Scientist: The target is haloalkane dehalogenase.

Target sequence: MVHLVNDHVLINDTRIAHGIHGAGSPVVLIHGTPSSSYIWRNILPALVAAGHKVHVYDLLGYGLSERPWDPEIDTSVTGQVPILDRLLDHWGLDDAHIVAHDIGGAVAQRFSIFSQRRVRSLSLIDVVSFDSWPSKRTHQQMQAGLDALIKASDADHRAHFRDWLLSTVQHKERFSETSLETFLEFISNPIGQGSLFHHQVRHYDPRHTGELTPRLAELGNIPVQLIWGADDAWQVVAWAQKLHEAIPDSELHVLEECGHFAMEDQPEKISGLLVEFLKRKG

Starting minibinder: MTREEEFRKEFNELYRKFEREYVKQNFKSREEAVRFYSEHEEKLEKIAEKYKDLEFAYYAAAIIAGGMAQLGDIDGLRRKLEEFWELYRNYGK

Structure prediction before any mutation:
């Protein structure tokens, strides 16, 4: 398995796994749920080749970063924002281009509104926004309590989340043959299974994005592009259109044959859009 | 201080110490690293036994053991992860 995050740093007394690739103008990649920095593996080489210094990390409670045992440790979208701010300090960056997916896009939206001077441009790929998340079914599970799901057998857990992950892509056979099991491993076994519910699902609170709504127009002060899978079943295209309308002068690109894990379905088209946008916006 | 508060203090202190030392990567030999992880396993066992009347303690012990095992690659911790996880899943049965 290719690990883009091979170094560790303490940020606010938590351990964050990260990696730095290439040289040039700085770009930060922020993954979502239920994924990790692994989702960027087919995108990152093009950014490096285009002359960027690419910074990538796993969110707290995800991937190879610390999976805190203590539920009082804030792994929510809001709790991730100070970690990004301190990572920029650790990397010696006054600002950077930000590319983000899913809940990483929620982190990026909050960061770009509250710390705009640190953001050169913003590329949002199939992100959560407004009150677009979590799904009704997930919300009901959270209200009923997560205990039975946390304690599910390994076989039942994997069967359920294999189907869940398959729903994120259009190219299901390719995904199954190349990367599905890797994504599944990060959210399985005792650590991954416990972490998925305690650090990810438990913190699916749409207020982290919903409260930004009256301030989304402020993102018009920086270059913003939206990249979206036409077939995204998790975050339907109507949300991309609403976000585009809310952010002045933003670009919107909708990709055919492309689901929620857009980087799995259309890595070449996404790489091209990112390289071109970053070149134009400096 | 409640028993749950005492548990959280002891487990959190153990876990923070482990994470800080791991990030420093300040081991002068493989033997030193193995001793460090073995000491943490022993402390984890003592704390888990002390708080075995708390269901959440088994979950916390499993997560800590698993985190240490992933970073240290020590078979004893991997076995402890599985033991604590099963105690958690079957608590009260």
């Amino acid at each position: 398995m290719v690990h883009l995050v091979n170094d560790h740093v303490l940020i606010n007394d938590t351990r964050i796994a990260h990696g730095i690739h290439g040289a040039g103008s700085p770009v930060v990649l922020i993954h979502g749920t239920p994924s990790s920095s692994y989702i960027w593996r087919n995108i990152l080489p093009a950014l490096v080749a285009a002359g960027h210094k690419v910074h990538v990390y796993d969110l707290l409670g995800y991937g190879l970063s610390e999976r805190p045992w203590d539920p009082e440790i804030d792994t929510s979208v809001t709790g991730q924002v100070p970690i990004l701010d301190r990572l920029l300090d650790h990397w010696g960056l006054d600002d950077a281009h930000i590319v983000a997916h899913d809940i990483g896009g929620a982190v990026a939206q909050r960061f770009s509104i509250f710390s705009q001077r640190r953001v050169r441009s913003l590329s949002l790929i199939d992100v959560v926004s407004f009150d677009s998340w979590p799904s009704k079914r997930t919300h009901q599970q959270m209200q009923a309590g997560l205990d039975a799901l946390i304690k599910a057998s390994d076989a039942d857990h994997r069967a359920h989340f294999r189907d869940w992950l398959l729903s994120t892509v259009q190219h299901k056979e390719r995904f199954s043959e190349t990367s599905l099991e890797t994504f599944l491993e990060f959210i399985s076994n005792p650590i991954g299974q416990g972490s998925l519910f305690h650090h990810q699902v438990r913190h699916y609170d749409p207020r982290h994005t919903g409260e930004l709504t009256p301030r989304l127009a402020e993102l018009g002060n920086i270059p913003v592009q939206l990249i979206w899978g036409a077939d995204d079943a998790w975050q339907v295209v109507a949300w991309a259109q609403k976000l585009h309308e809310a952010i002045p002068d933003s670009e919107l690109h909708v990709l055919e044959e492309c689901g929620h894990f857009a980087m799995e379905d259309q890595p070449e088209k996404i790489s091209g859009l990112l390289v071109e946008f970053l070149k134009r916006k400096g | 201080m409640t028993r749950e508060e005492e548990f959280r203090k002891e487990f959190n202190e153990l876990y923070r110490k482990f994470e800080r030392e791991y990030v420093k990567q300040n081991f002068k030999s493989r033997e030193e690293a193995v001793r460090f992880y073995s000491e943490h396993e022993e402390k984890l066992e003592k704390i888990a036994e002390k708080y075995k009347d708390l269901e959440f303690a088994y979950y916390a012990a499993a997560i800590i053991a698993g985190g240490m095992a992933q970073l240290g690659d020590i078979d004893g911790l991997r076995r402890k992860l599985e033991e604590f996880w099963e105690l958690y899943r079957n608590y009260g049965k």

All structures and effects on binding here are computed, not measured.

What happens when the binder's glutamate 55 goes to isoleucine and isoleucine 63 to phenylalanine, both in helix 3?

Colleague: The variant scores far below the starting design, which remains the parent sequence. Ile55 loses the salt bridge that Glu55 makes with target Lys151, although it also removes a like charge near target Asp147. Ile63 rests against target Trp69, whereas Phe63 only grazes that ring, Arg67 and Ile191. Either substitution could be responsible.

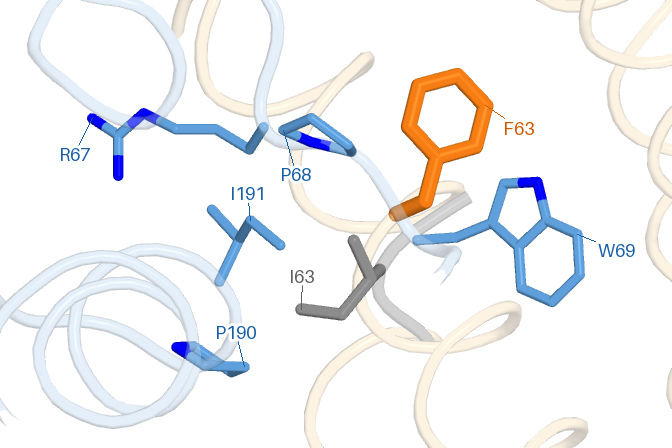
Isoleucine 63 to phenylalanine near target Arg67, Trp69 and Ile191, with the old side chain gray, the new one orange and target residues blue. These views use one predicted model apiece and draw its polar contacts as dashes; the discussion ignores those that don't recur across predictions.

Scientist: What about isoleucine 64 to tyrosine in helix 3, with tryptophan 85 to isoleucine in helix 4?

Colleague: Computed binding goes down, so neither is kept. Tyr64 loses the contact Ile64 has with target Trp69, and the smaller Ile85 hardly reaches target Pro190. Binder Gln70 gains a hydrogen bond to the backbone of target Gly63, but binder Arg89 loses its own to the backbone of target Lys151.

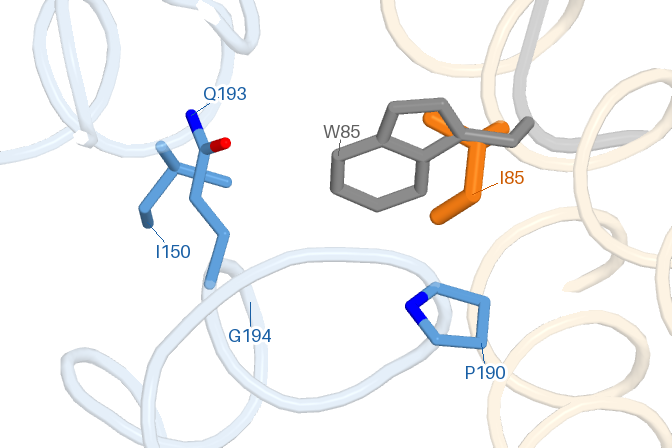
Tryptophan 85 to isoleucine, with target Ile150, Pro190, Gln193 and Gly194.

Scientist: And phenylalanine 7 to leucine in helix 1, together with isoleucine 63 to phenylalanine?

Colleague: That is a large predicted loss, and the parent sequence stays. Both original residues lie against target Trp69, but the variant cannot be placed reliably on the target, so its contacts are unknown. Phe63 appears in both large losses, which casts suspicion on it without isolating it.

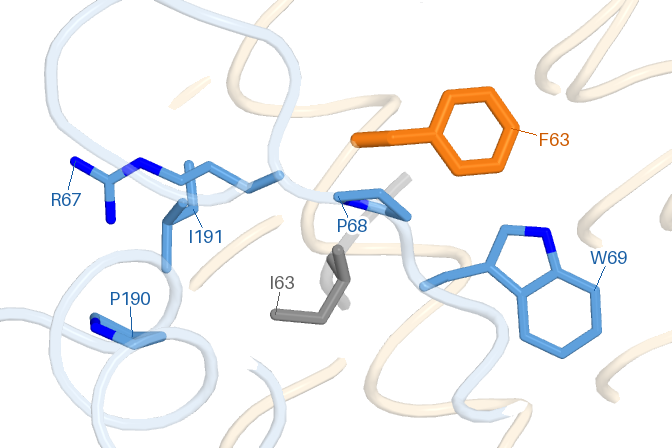
Isoleucine 63 to phenylalanine, overlaid on the parent sequence's pose near target Arg67, Trp69 and Ile191.

Scientist: How do phenylalanine 7 to methionine and phenylalanine 11 to arginine fare?

Colleague: They are predicted to be strongly deleterious and are dropped. Again, no trustworthy binding arrangement emerges. In the parent sequence, both helix 1 phenylalanines help surround target Trp69, so putting a charged arginine into that hydrophobic cluster is a plausible cause, though Met7 may contribute.

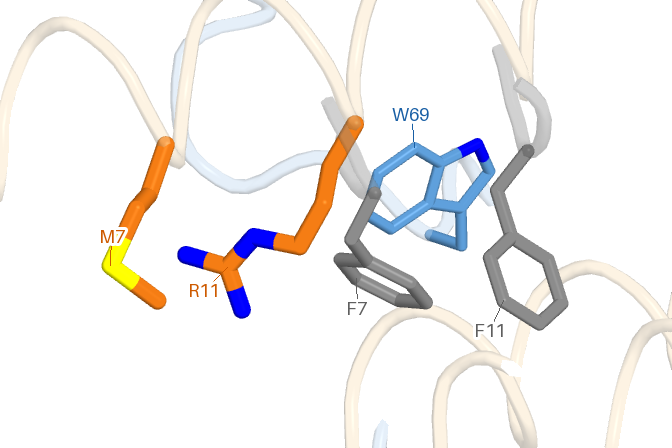
Phenylalanine 7 to methionine and phenylalanine 11 to arginine, superimposed on the parent sequence's pose beside target Trp69.

Scientist: What comes of isoleucine 63 to tryptophan with tyrosine 88 to tryptophan?

Colleague: It is a poorer predicted binder and is set aside. Trp63 leaves target Trp69 for target Ile191, Gly194, Ser195, His198 and His199. In helix 4, Trp88 keeps the tyrosine's contacts with target Ile150 and Lys151, while binder Arg89 stops leaning on that lysine. Touching more of the target is evidently no guarantee of a predicted gain.

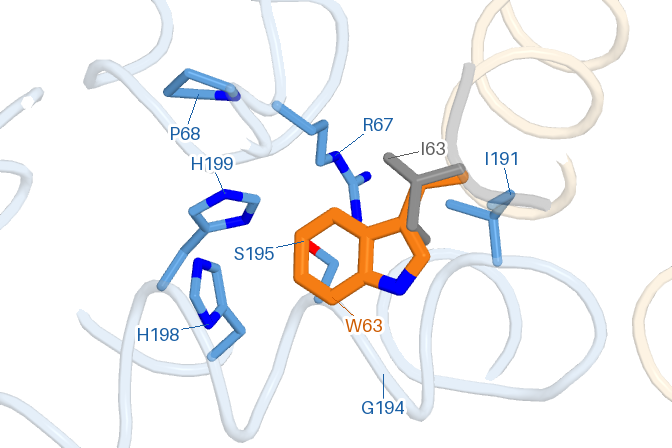
Isoleucine 63 to tryptophan among target Ile191, Gly194, Ser195, His198 and His199.

Scientist: And phenylalanine 11 to methionine, with glutamate 41 to leucine in helix 2?

Colleague: Computed binding goes up sharply, and this variant becomes the parent sequence. Met11 sits against target Trp69, as Phe11 does, and position 41 has no stable target contact either way. Elsewhere, binder Trp85 gains target Ile150 and binder Val23 loses target Val9.

These contacts don't explain so large a gain. Flexible, nonpolar methionine may fit the tryptophan ring better, or leucine may stabilize the binder's helix, but the two effects cannot be separated.

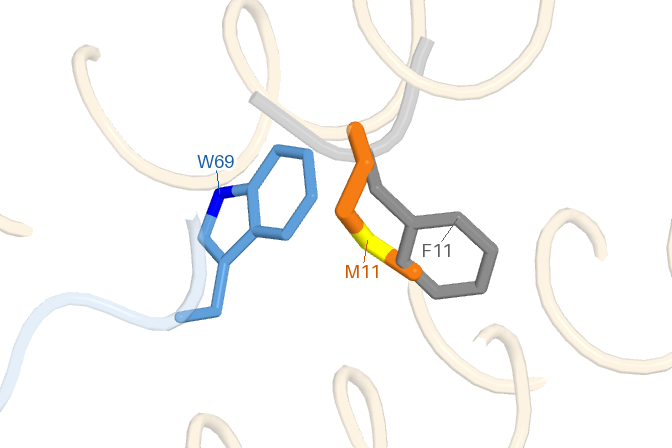
Phenylalanine 11 to methionine beside target Trp69.

Scientist: From there, what do isoleucine 64 to threonine and leucine 71 to isoleucine do?

Colleague: This helix 3 pair is predicted to be neutral and is not carried forward. Ile71 preserves the leucine's contact with target Arg15, while the smaller, more polar Thr64 only brushes target Trp69. Some loosening at position 64 seems tolerable, at least in this combination.

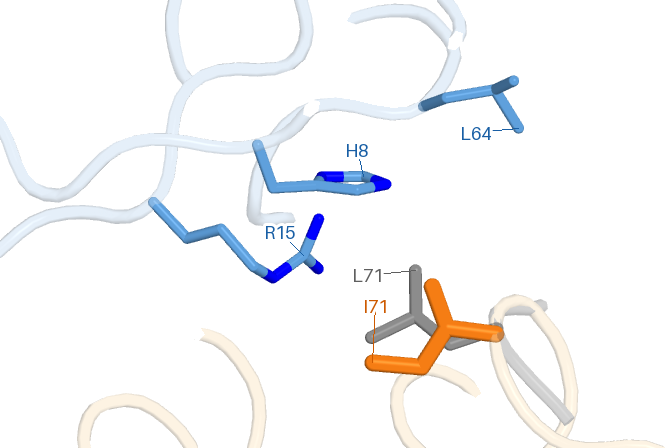
Leucine 71 to isoleucine, with target His8, Arg15 and Leu64.

Scientist: How about glutamate 19 to glutamine in helix 1, plus isoleucine 64 to arginine?

Colleague: The variant scores far below the parent sequence and is discarded. Gln19 replaces a salt bridge to target Arg15 with a hydrogen bond and no longer touches target Glu66. Arg64 loses target Trp69 and finds no lasting partner. A long, charged side chain may suit that hydrophobic site poorly, but this pair alone cannot assign the blame.

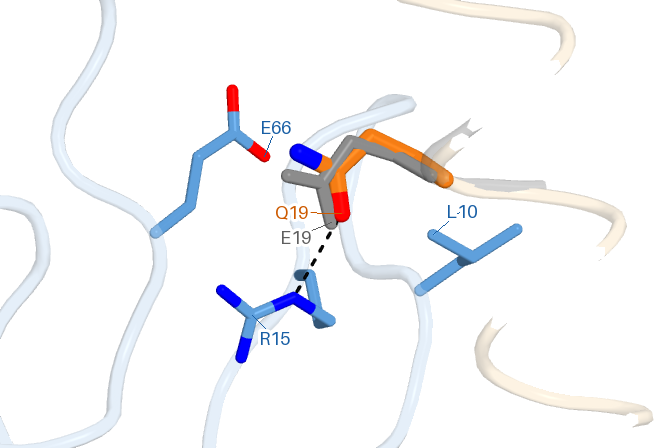
Glutamate 19 to glutamine near target Leu10, Arg15 and Glu66.

Scientist: What follows from tyrosine 59 to leucine and alanine 60 to glutamine, neighbors in helix 3?

Colleague: A large predicted loss, so the parent sequence stands. Tyr59 lies against target His198, while Leu59 gives that up and just skims target Ile150. Gln60 still touches target Trp69, but brings a larger, polar group where alanine has a methyl. Binder Arg8 also loses its salt bridge to target Asp70. Both the missing ring and crowding could matter.

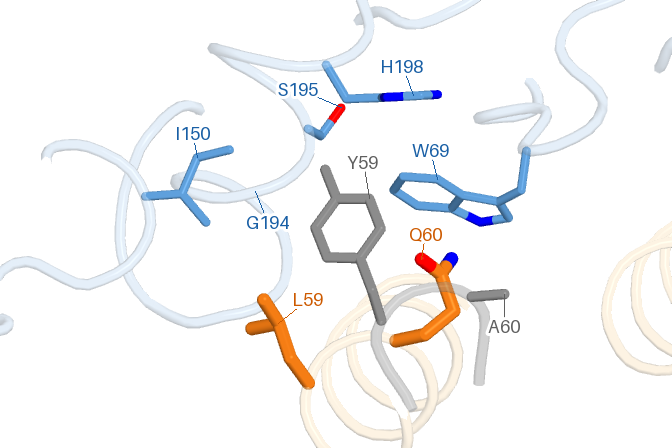
Tyrosine 59 to leucine and alanine 60 to glutamine, with target Trp69, Ile150 and His198.

Scientist: And arginine 20 to isoleucine in helix 1, with glycine 66 to aspartate in helix 3?

Colleague: Computed binding goes down steeply, and neither is retained. Ile20 keeps the contact with target Leu10 but cannot form the arginine's salt bridge to target Asp13. Asp66 gains a salt bridge to target Arg67 and meets target Ile191 more fully than glycine does. Perhaps the lost bridge matters more, or a carboxylate is costly to bury beside isoleucine.

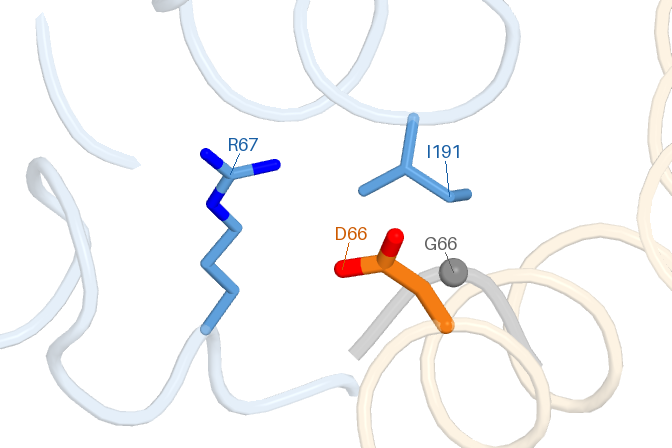
Glycine 66 to aspartate beside target Arg67 and Ile191.

Scientist: What is the effect of valine 23 to alanine and leucine 71 to methionine?

Colleague: They are predicted to be deleterious and are left behind. Val23, in helix 1, nestles among target His8, Leu10 and Arg15, whereas Ala23 has only a faint contact with Leu10. Nearby, binder Arg20 loses target Leu10 and binder Tyr22 loses target His8. Met71 keeps the contact with target Arg15, so the shortened residue 23 is the likelier cause, though unproven.

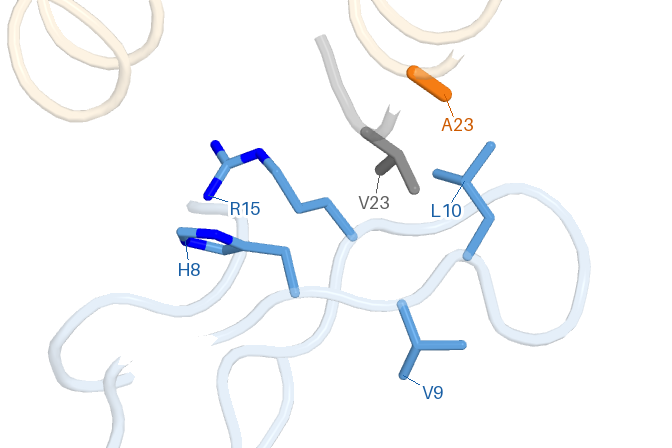
Valine 23 to alanine, with target His8, Val9, Leu10 and Arg15.

Scientist: How does arginine 8 to phenylalanine in helix 1 do alongside tyrosine 88 to alanine?

Colleague: It makes a much poorer predicted binder, which is not kept. Phe8 stays against target Trp69 and adds target Pro71, but forfeits the salt bridge to target Asp70. Ala88 loses target Ile150 and scarcely reaches target Lys151. Separate parts of the interface give something up, and their shares of the loss are unclear.

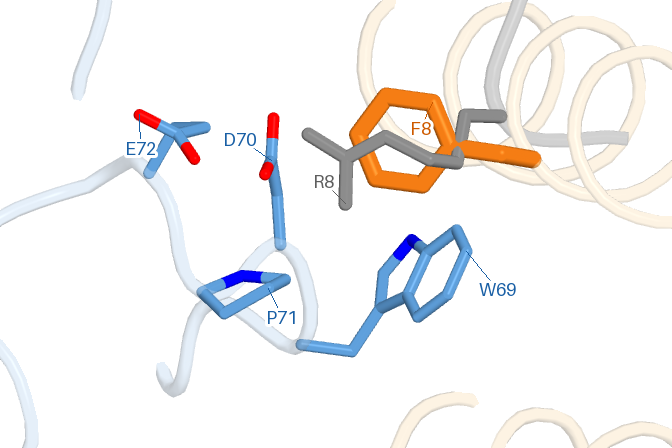
Arginine 8 to phenylalanine near target Trp69, Asp70 and Pro71.

Scientist: What about glutamate 19 to glutamine with aspartate 73 to asparagine, in a binder loop?

Colleague: This variant scores above the parent sequence and replaces it. Glu19 forms a salt bridge with target Arg15 but sits close to the negative target Glu66. Neutral Gln19 touches both and hydrogen bonds to Arg15, plausibly relieving repulsion. Position 73 has no persistent target contact before or after, yet it too sheds a negative charge and may contribute.

The result also suggests that Arg64 drives the loss in the earlier Gln19 variant.

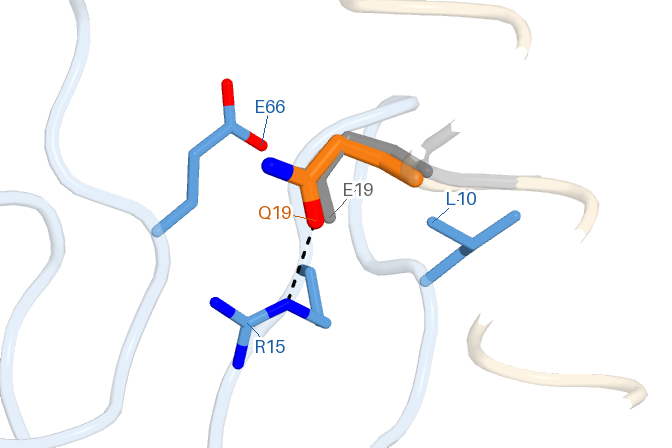
Glutamate 19 to glutamine, with target Leu10, Arg15 and Glu66.

Scientist: And tyrosine 59 to alanine with glycine 67 to tyrosine, both in helix 3?

Colleague: The predicted loss is large, so both are rejected. Ala59 loses the tyrosine's contacts with target Gly194 and His198. Tyr67 presses against target Arg67 and Ile191, where glycine only grazes Ile191, and the bridge from binder Arg8 to target Asp70 disappears. Both variants lacking Tyr59 fare badly, suggesting its ring matters, although each carries another substitution.

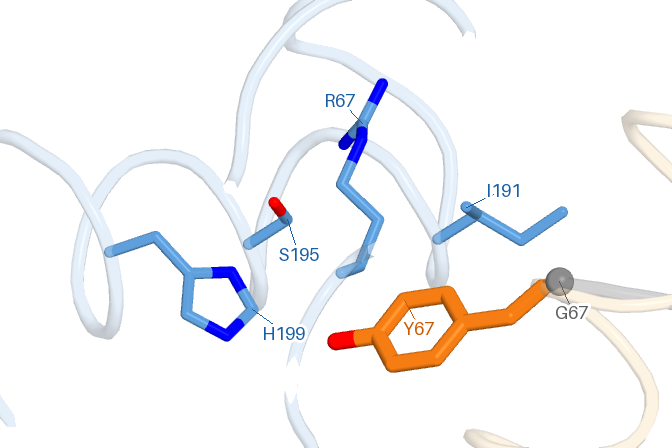
Glycine 67 to tyrosine among target Arg67, Ile191, Ser195 and His199.

Scientist: What do glutamate 55 to lysine and, in helix 4, leucine 81 to alanine give?

Colleague: Computed binding is about unchanged, and the parent sequence stays. Reversing the charge at 55 trades a salt bridge with target Lys151 for one with target Asp147, so either sign finds a partner. Ala81 retains little of the leucine's contact with target Pro190, while binder Tyr15 gains a hydrogen bond to target Glu66. The effects may be small or may cancel.

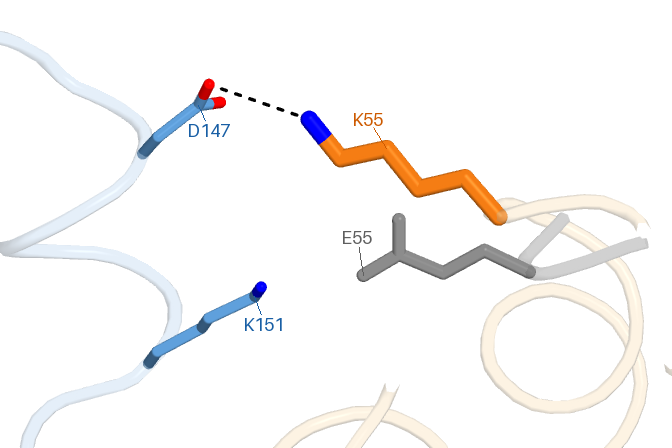
Glutamate 55 to lysine beside target Asp147 and Lys151.

Scientist: Which design comes out best overall?

Colleague: The one carrying phenylalanine 11 to methionine, glutamate 41 to leucine, glutamate 19 to glutamine and aspartate 73 to asparagine. It is a far better predicted binder than the start, with a confidently modelled interface.

Final sequence: MTREEEFRKEMNELYRKFQREYVKQNFKSREEAVRFYSEHLEKLEKIAEKYKDLEFAYYAAAIIAGGMAQLGNIDGLRRKLEEFWELYRNYGK

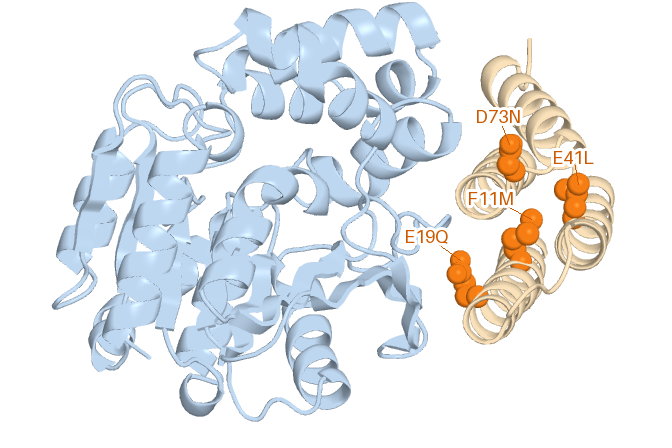
The final complex, with the target pale blue, the binder pale orange and side chains that differ from the start as orange spheres.

Scientist: So what does this target want from a binder?

Colleague: The predictions favor a largely hydrophobic cradle around target Trp69, built from binder Phe7, Met11, Tyr15, Ala60, Ile63 and Ile64, with a hydrogen bond from Asn12. Around it, binder Arg8, Arg16 and Arg20 pair with target Asp70, Glu66 and Asp13, respectively. Neutral binder Gln19 suits the spot between target Arg15 and Glu66, and binder Val23 supplies nonpolar bulk by target His8 and Leu10.

On the target's helices, the predictions favor aromatic binder residues: Tyr59 against His198, Trp85 against Pro190, and Tyr88 against Ile150 and Lys151. Binder position 55 appears to accept either charge.

Because the substitutions come in pairs, lessons about single positions are inferences. Still, the predictions argue against bulky rings at 63 or 64, arginine at 11 or 64, shrinking residues 23, 59, 85 or 88, and trading the salt bridges at 8 or 20 for hydrophobic contact.